Biochemist: What is the target, and where does the binder sit?

Structural biologist: It is a bacterial CBS domain-containing protein. The site takes in an exposed strand, the neighboring helix and nearby loops, and the binder is a 63-residue miniprotein. Nothing here is measured in a lab: all structures and outcomes are computer predictions.

Biochemist: The target sequence is MEPIRTVDAIMTRQVVTVGMDDTLNTVNAIFHAVKFHHLLVVNEENLLVGVVSDRDVLKAISPYVGTLSETIRDQATLAKRVHQIMSRRLIVVGKDTPIHKAAQLLLDHQVSCLPVTTPELAIEGILTWKDLVKYFVSRNSTVEQSSGQEVQVGDRASSYSGTHQGTNTCSESHG

The starting binder is PSKMYRVSAEKIDLKTGKVSTLSAISDTLEGAYEFRDFLRDLIEEKLPDTLRLRSIKIEELEQ

A model of the two together, with the target as the first chain:
């Protein structure tokens, strides 16, 4: 039986942050250069004040930005500031939060990530659904190696990840 | 507890004179150096020419 593991064990520890007054041009360039989908927004004291996703940026800028049809008006959408679009409803956890509690918070609040912070909102990391999936896949691989048998439950569980249940509606394009 | 590092890249918008900072945190020095290179390259190569890197530093954060 494995000991209870906390967010600290699985969280993403390498996190890029932006300021409230950064432009969407900067944020868009970051998202094009990286594989993660969320940035944490900090104030001048490096304390968490918001979260912004690549989907938030795509909703806020003109679809013609970066195309041959781009006009000055389209380019001006890149001048919007992070604070104008960032999520201010922060559901955060501490690094000592049990993983199952953090996963429940993602589900209950229908958010795609949880900033991991000190009580003062100093950033220590970020926990995403991808981190949770990696963790569960890693545990299933360990169990499968130990038993020497095929683990069918893991394969069946992946079929449920696409089931619509109203969770993460902001991350699905239909809404 | 792991040591934490903050990478801070100051940039100036030559059109407006506004200074702003991009940051990253890492729990390893190697990751901090990778972020330093990433932020420098982003500002110098991916962002508009009107943005100029002013400074970039790595600092160890106290617990």
């Amino acid at each position: 039986m494995e000991p209870i593991r906390t967010v600290d064990a699985i969280m993403t520890r390498q996190v890029v942050t932006v300021g409230m007054d950064d432009t969407l041009n900067t944020v868009n360039a970051i998202f094009h250069a990286v594989k993660f989908h969320h940035l944490l927004v900090v104030n001048e004291e490096n304390l968490l004040v918001g979260v912004v996703s690549d989907r938030d940026v795509l909703k806020a800028i003109s679809p013609y930005v970066g195309t041959l049809s781009e006009t000055i008006r389209d380019q001006a959408t890149l001048a919007k500031r992070v604070h104008q679009i960032m999520s201010r409803r922060l559901i955060v956890v501490g690094k000592d939060t049990p993983i199952h509690k953090a996963a429940q918070l993602l589900l209950d609040h229908q958010v795609s990530c949880l900033p991991v912070t000190t009580p003062e909102l100093a950033i220590e990391g970020i926990l995403t659904w991808k981190d949770l999936v990696k963790y569960f896949v890693s545990r299933n691989s360990t169990v499968e190696q130990s038993s020497g048998q095929e683990v069918q439950v893991g394969d069946r569980a992946s079929s449920y990840s696409g089931t619509h249940q109203g969770t993460n509606t902001c991350s699905e394009s239909h809404g | 507890p792991s040591k934490m590092y903050r990478v801070s890249a100051e940039k100036i918008d030559l059109k407006t004179g506004k200074v702003s900072t991009l940051s990253a945190i890492s729990d390893t020095l190697e990751g901090a150096y990778e972020f330093r290179d990433f932020l420098r390259d982003l500002i110098e190569e991916k962002l508009p020419d009107t943005l100029r890197l002013r400074s970039i530093k790595i600092e160890e954060l106290e617990q």

The first trial is L42D, in the binder's helix. What happens?

Structural biologist: Computed binding goes down sharply. Leu42 rests against the target's Ala29 and Ile30, whereas the aspartate variant has no reliable placement. Burying a charge against nonpolar side chains is probably too costly.

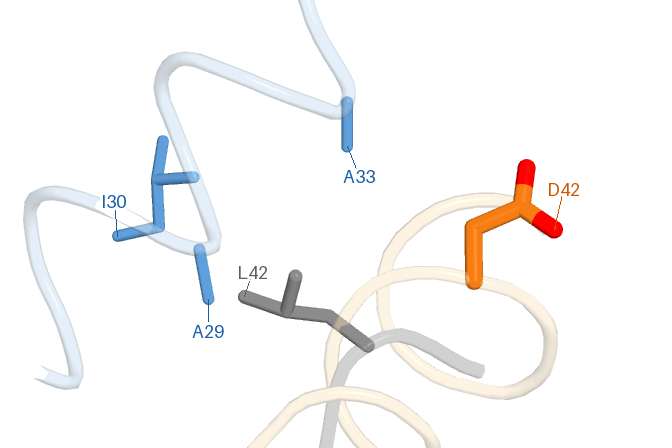
L42D beside target Ala29, Ile30 and Ala33, with the old side chain gray, the new one orange and target residues blue. In every panel, a dashed line is a polar contact in that particular model; the discussion ignores those that don't recur across predictions.

Biochemist: What about D27Q+G31L+P48N?

Structural biologist: Again computed binding falls a long way, and the complex becomes uncertain. Originally, Asp27 forms a salt bridge with target Arg13, Gly31 grazes target Gln14, and Pro48 leans on target Asn25. Lost charge or crowding could be responsible, but the substitutions cannot be separated.

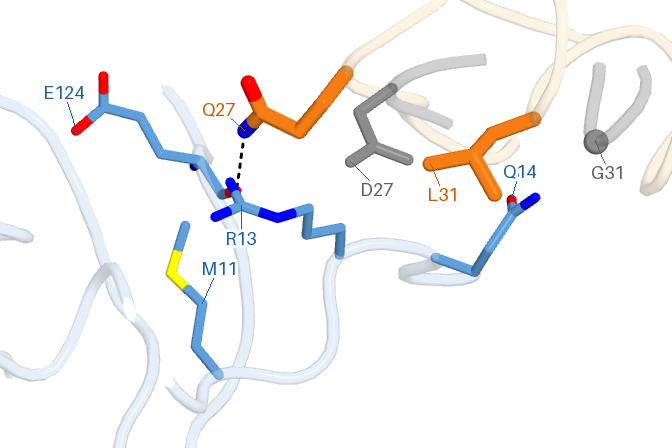
D27Q and G31L near target Arg13, Gln14 and Glu124.

Biochemist: And I25V+D27N+L42F?

Structural biologist: Computed binding goes down. Val25 keeps the backbone hydrogen bond to target Val15, but packs there instead of on Ile123. Neutral Asn27 touches target Arg13 without the salt bridge, while Phe42 extends to target Thr26. That added contact evidently does not rescue the combination.

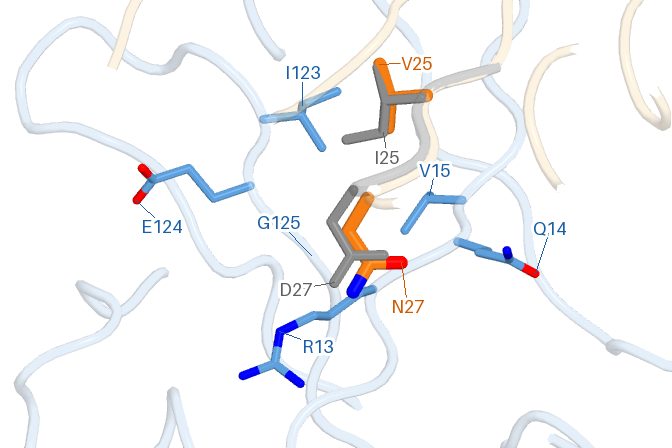
I25V and D27N with target Arg13, Val15 and Ile123.

Biochemist: How does S23V+D27Q+P48T fare?

Structural biologist: Predicted binding drops steeply, with no trustworthy arrangement to inspect. Ser23, in the binder's second strand, normally pairs backbone to backbone with target Thr17. All three trials that neutralize Asp27 lose ground, which hints that its charge helps, though none isolates it.

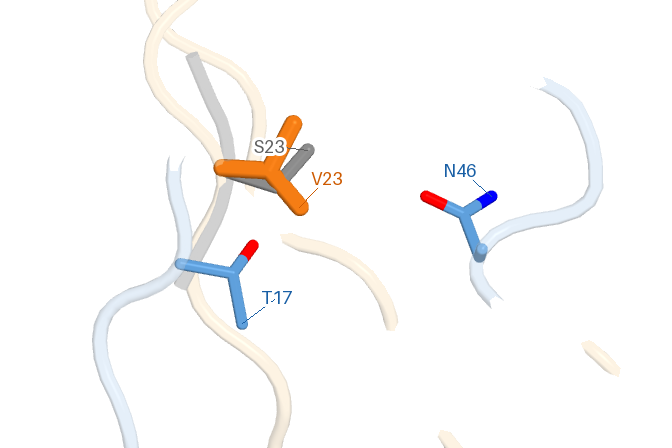
S23V next to target Thr17 and Asn46.

Biochemist: What comes of I25L+E62P?

Structural biologist: Computed binding goes up, making this the working design. Like isoleucine, Leu25 pairs with target Val15 through its backbone and packs on Ile123. Position 62, in the binder's tail, has no lasting target contact either way. The contacts leave the gain unexplained.

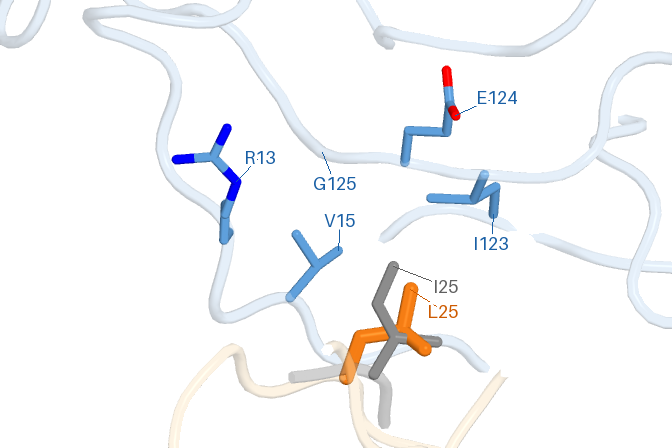
I25L among target Arg13, Val15 and Ile123.

Biochemist: What does L22T+F35V+L42Y do?

Structural biologist: It brings a large fall in computed binding, and no dependable pose. In the working design, Leu22 covers target Val18 and Thr26, Phe35 covers Gln14 and Val16, and Leu42 covers Ala29 and Ile30. Shrinking two of these hydrophobic residues while enlarging the third plausibly spoils the fit.

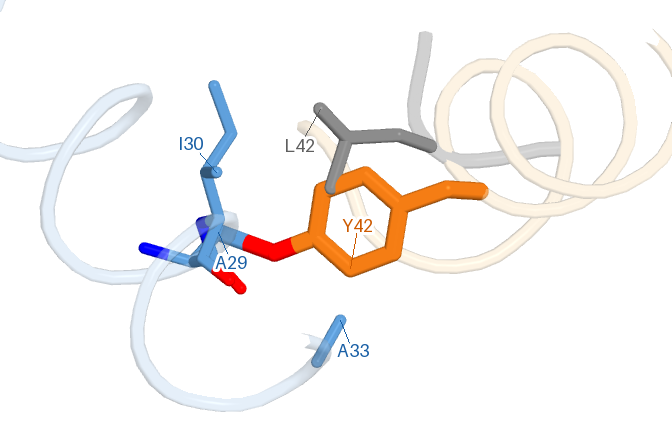
L42Y facing target Ala29, Ile30 and Ala33.

Biochemist: And F38M, in the helix?

Structural biologist: Computed binding rises greatly, and the substitution is carried forward. Phe38 lies on target Ala33 and Val34. Met38 keeps the Ala33 contact, and the binder's Phe35 now reaches target Phe36. A flexible chain in place of a rigid ring may let the helix settle better.

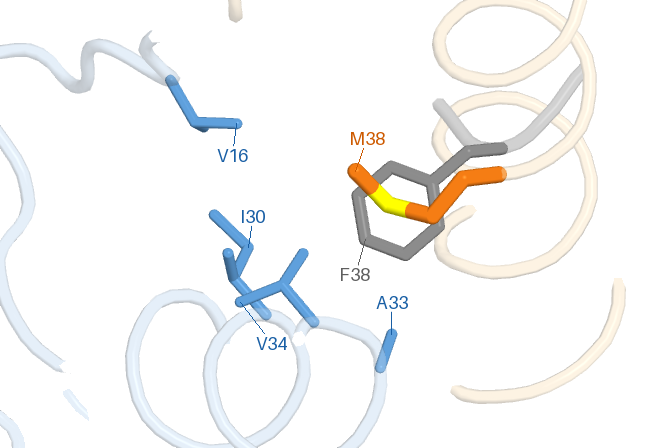
F38M with target Val16, Ile30, Ala33 and Val34.

Biochemist: How about S2D+A24W?

Structural biologist: Down goes computed binding, by a wide margin. Near the binder's N-terminus, Asp2 turns a glancing contact with target Arg13 into a salt bridge. Where Ala24 meets only target Val16, Trp24 also reaches Ile30 and Val34. Binder Thr50 gains a hydrogen bond to target Asn25, but Phe35 loses target Phe36. The bulky ring may wedge the surfaces apart, although it is not tested alone.

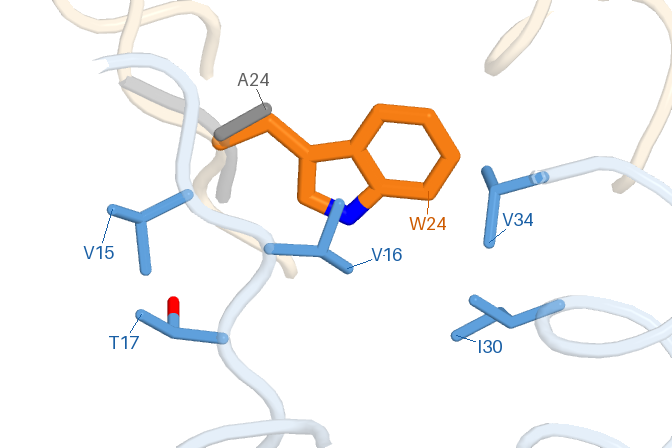
A24W beside target Val16, Ile30 and Val34.

Biochemist: What happens with L25I?

Structural biologist: Computed binding decreases, so leucine stays. Both residues pair with target Val15 and touch Ile123, so the preference may lie in where the side chain branches. This reversal suggests that Leu25 contributed to the earlier gain with E62P.

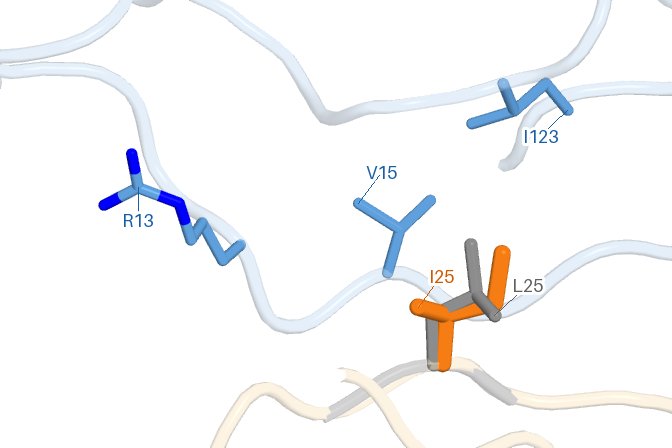
L25I near target Arg13, Val15 and Ile123.

Biochemist: And L42I+E45N+T50E?

Structural biologist: Computed binding goes up, and all three join the working design. Ile42 keeps leucine's contacts with target Ala29 and Ile30, and helix position 45 has no persistent partner before or after. In the following loop, Thr50 only brushes target Asn25, whereas the longer Glu50 hydrogen-bonds to both Thr23 and Asn25 and packs on Thr23. Those bonds are a plausible cause, though this trial cannot divide the credit.

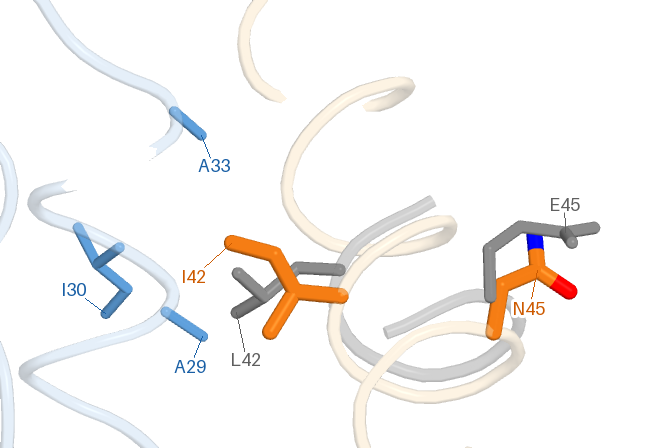
L42I and E45N, with target Ala29, Ile30 and Ala33.

Biochemist: What about S23D+A24K?

Structural biologist: Predicted binding goes far down, and the binder cannot be placed with confidence. Ser23 and Ala24 lie along target Thr17 and Val16. Two charges probably suit this close strand pairing poorly, particularly a long lysine facing nonpolar valine.

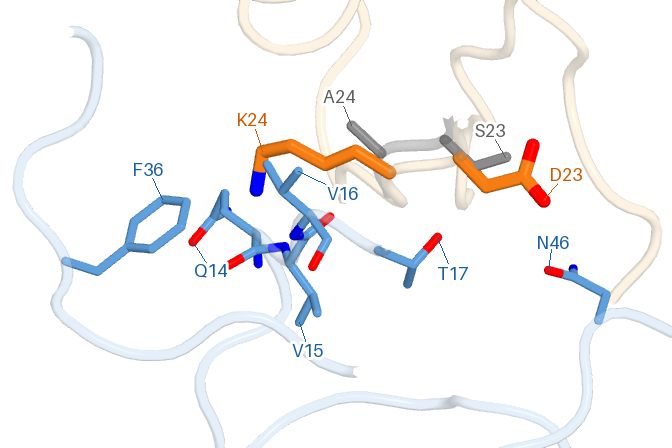
S23D and A24K laid onto the earlier design's pose, near target Val15, Val16 and Thr17.

Biochemist: How does K11A+S23A+L47A turn out?

Structural biologist: Computed binding declines. Ala11, in the first strand, loses lysine's salt bridge to target Asp22. Ala47 retains little of leucine's loop packing on target Asn25 and Thr26. Ala23 keeps the backbone bond to target Thr17, so the other two are likelier causes. Binder Asp27 also loses its hydrogen bond to target Gln14, and new ones from binder Arg6, Ser20 and Ser26 do not compensate.

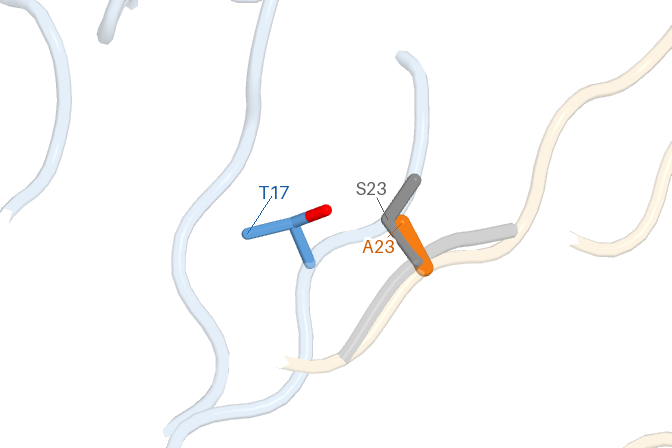
S23A opposite target Thr17.

Biochemist: What does E50Y do?

Structural biologist: It lowers computed binding. Tyr50 holds none of glutamate's contacts with target Thr23 and Asn25, and the salt bridge from binder Asp13 to target Arg81 disappears too. The ring apparently cannot stand in for a carboxylate as a hydrogen-bond acceptor here.

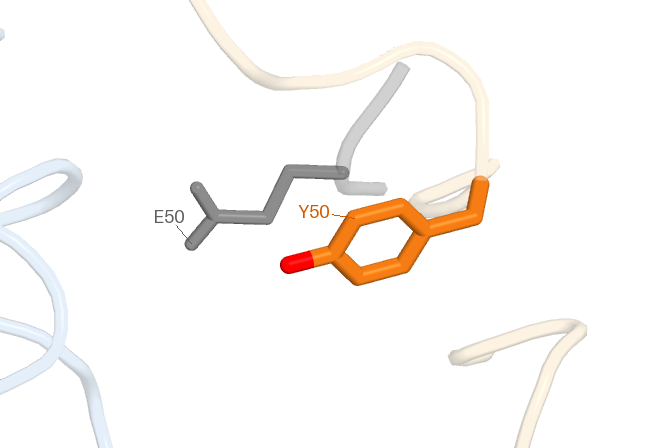
E50Y, with the old binder laid onto the new pose and no target residue close enough to draw.

Biochemist: And E50S?

Structural biologist: Computed binding goes down here too, with the same contacts lost. Serine is polar but probably too short. With both a large and a small replacement falling behind, glutamate's reach and charge seem to matter.

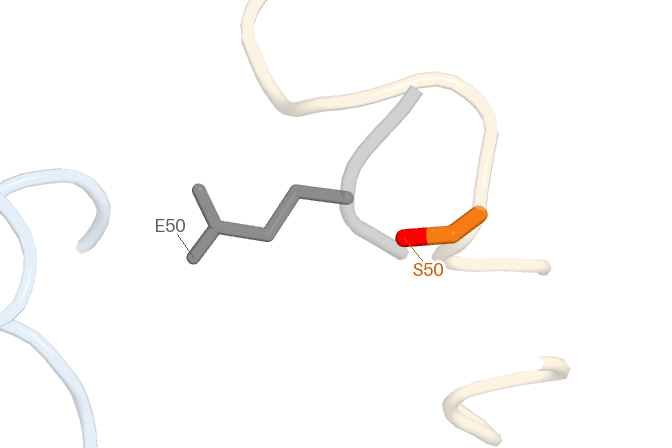
E50S, with the old binder laid onto the new pose and no target residue within drawing range.

Biochemist: What is the result of L22Q+I42L?

Structural biologist: A heavy loss of computed binding. Gln22 trades leucine's packing on target Val18 and Thr26 for a hydrogen bond to Asp22, while Leu42 still meets Ala29 and Ile30. Binder Arg6 and Ser26 gain contacts, but Asp13, Asp27 and Glu50 lose their bonds to target Arg81, Gln14 and Thr23, respectively. Since earlier working designs carry Leu42, the polar residue at 22 is the stronger suspect.

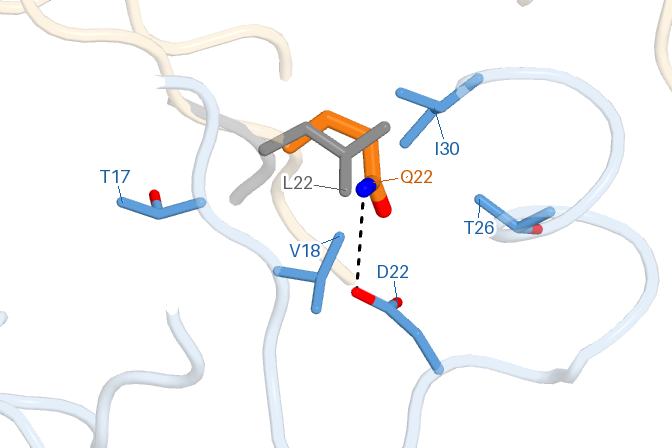
L22Q among target Val18, Asp22 and Thr26.

Biochemist: And I42Y?

Structural biologist: Computed binding falls sharply. Tyr42 keeps target Ala29 but loses Ile30, and binder Glu50 loses its packing on target Thr23 and its bond to Asn25. The ring seems too large here and may displace the following loop.

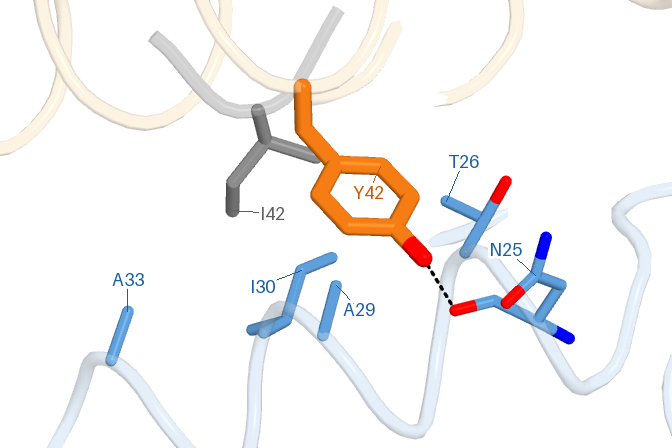
I42Y against target Asn25, Thr26, Ala29 and Ile30.

Biochemist: Which design comes out best overall?

Structural biologist: The one carrying I25L+F38M+L42I+E45N+T50E+E62P. Its computed binding is far above that of the starting binder, and its interface is confidently predicted.

Its sequence is PSKMYRVSAEKIDLKTGKVSTLSALSDTLEGAYEFRDMLRDIIENKLPDELRLRSIKIEELPQ

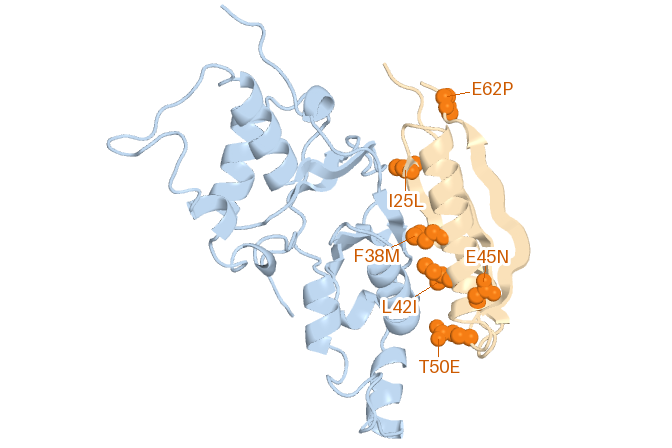
The final complex, with the target pale blue, the binder pale orange and the side chains that differ from the start as orange spheres.

Biochemist: So what does this target want from a binder?

Structural biologist: The predictions favor a strand whose residues 23 and 25 pair with the backbone of target Thr17 and Val15. Its side chains should be leucine at 22 against target Val18 and Thr26, probably a small residue at 24 against Val16, and leucine rather than isoleucine at 25 against Ile123.

Alongside it, they favor a hydrophobic helix face: Phe35 on target Val16 and Phe36, flexible Met38 on Ala33 and Val34, and isoleucine or leucine at 42 on Ala29 and Ile30. Leu47 continues that packing onto target Asn25 and Thr26.

At the rim, Glu50 bonding to target Thr23 and Asn25 has the clearest support. The best design also pairs binder Lys11, Asp13 and Lys18 with target Asp22, Arg81 and Asp21, respectively, and sets Asp27 against Arg13 and Gln14, though none of these is tested alone.

The predictions argue against aspartate or tyrosine at 42 and, less directly, against a polar residue at 22 or bulk or charge at 24. Extra contacts do not raise computed binding in these trials when they come at the expense of the central fit.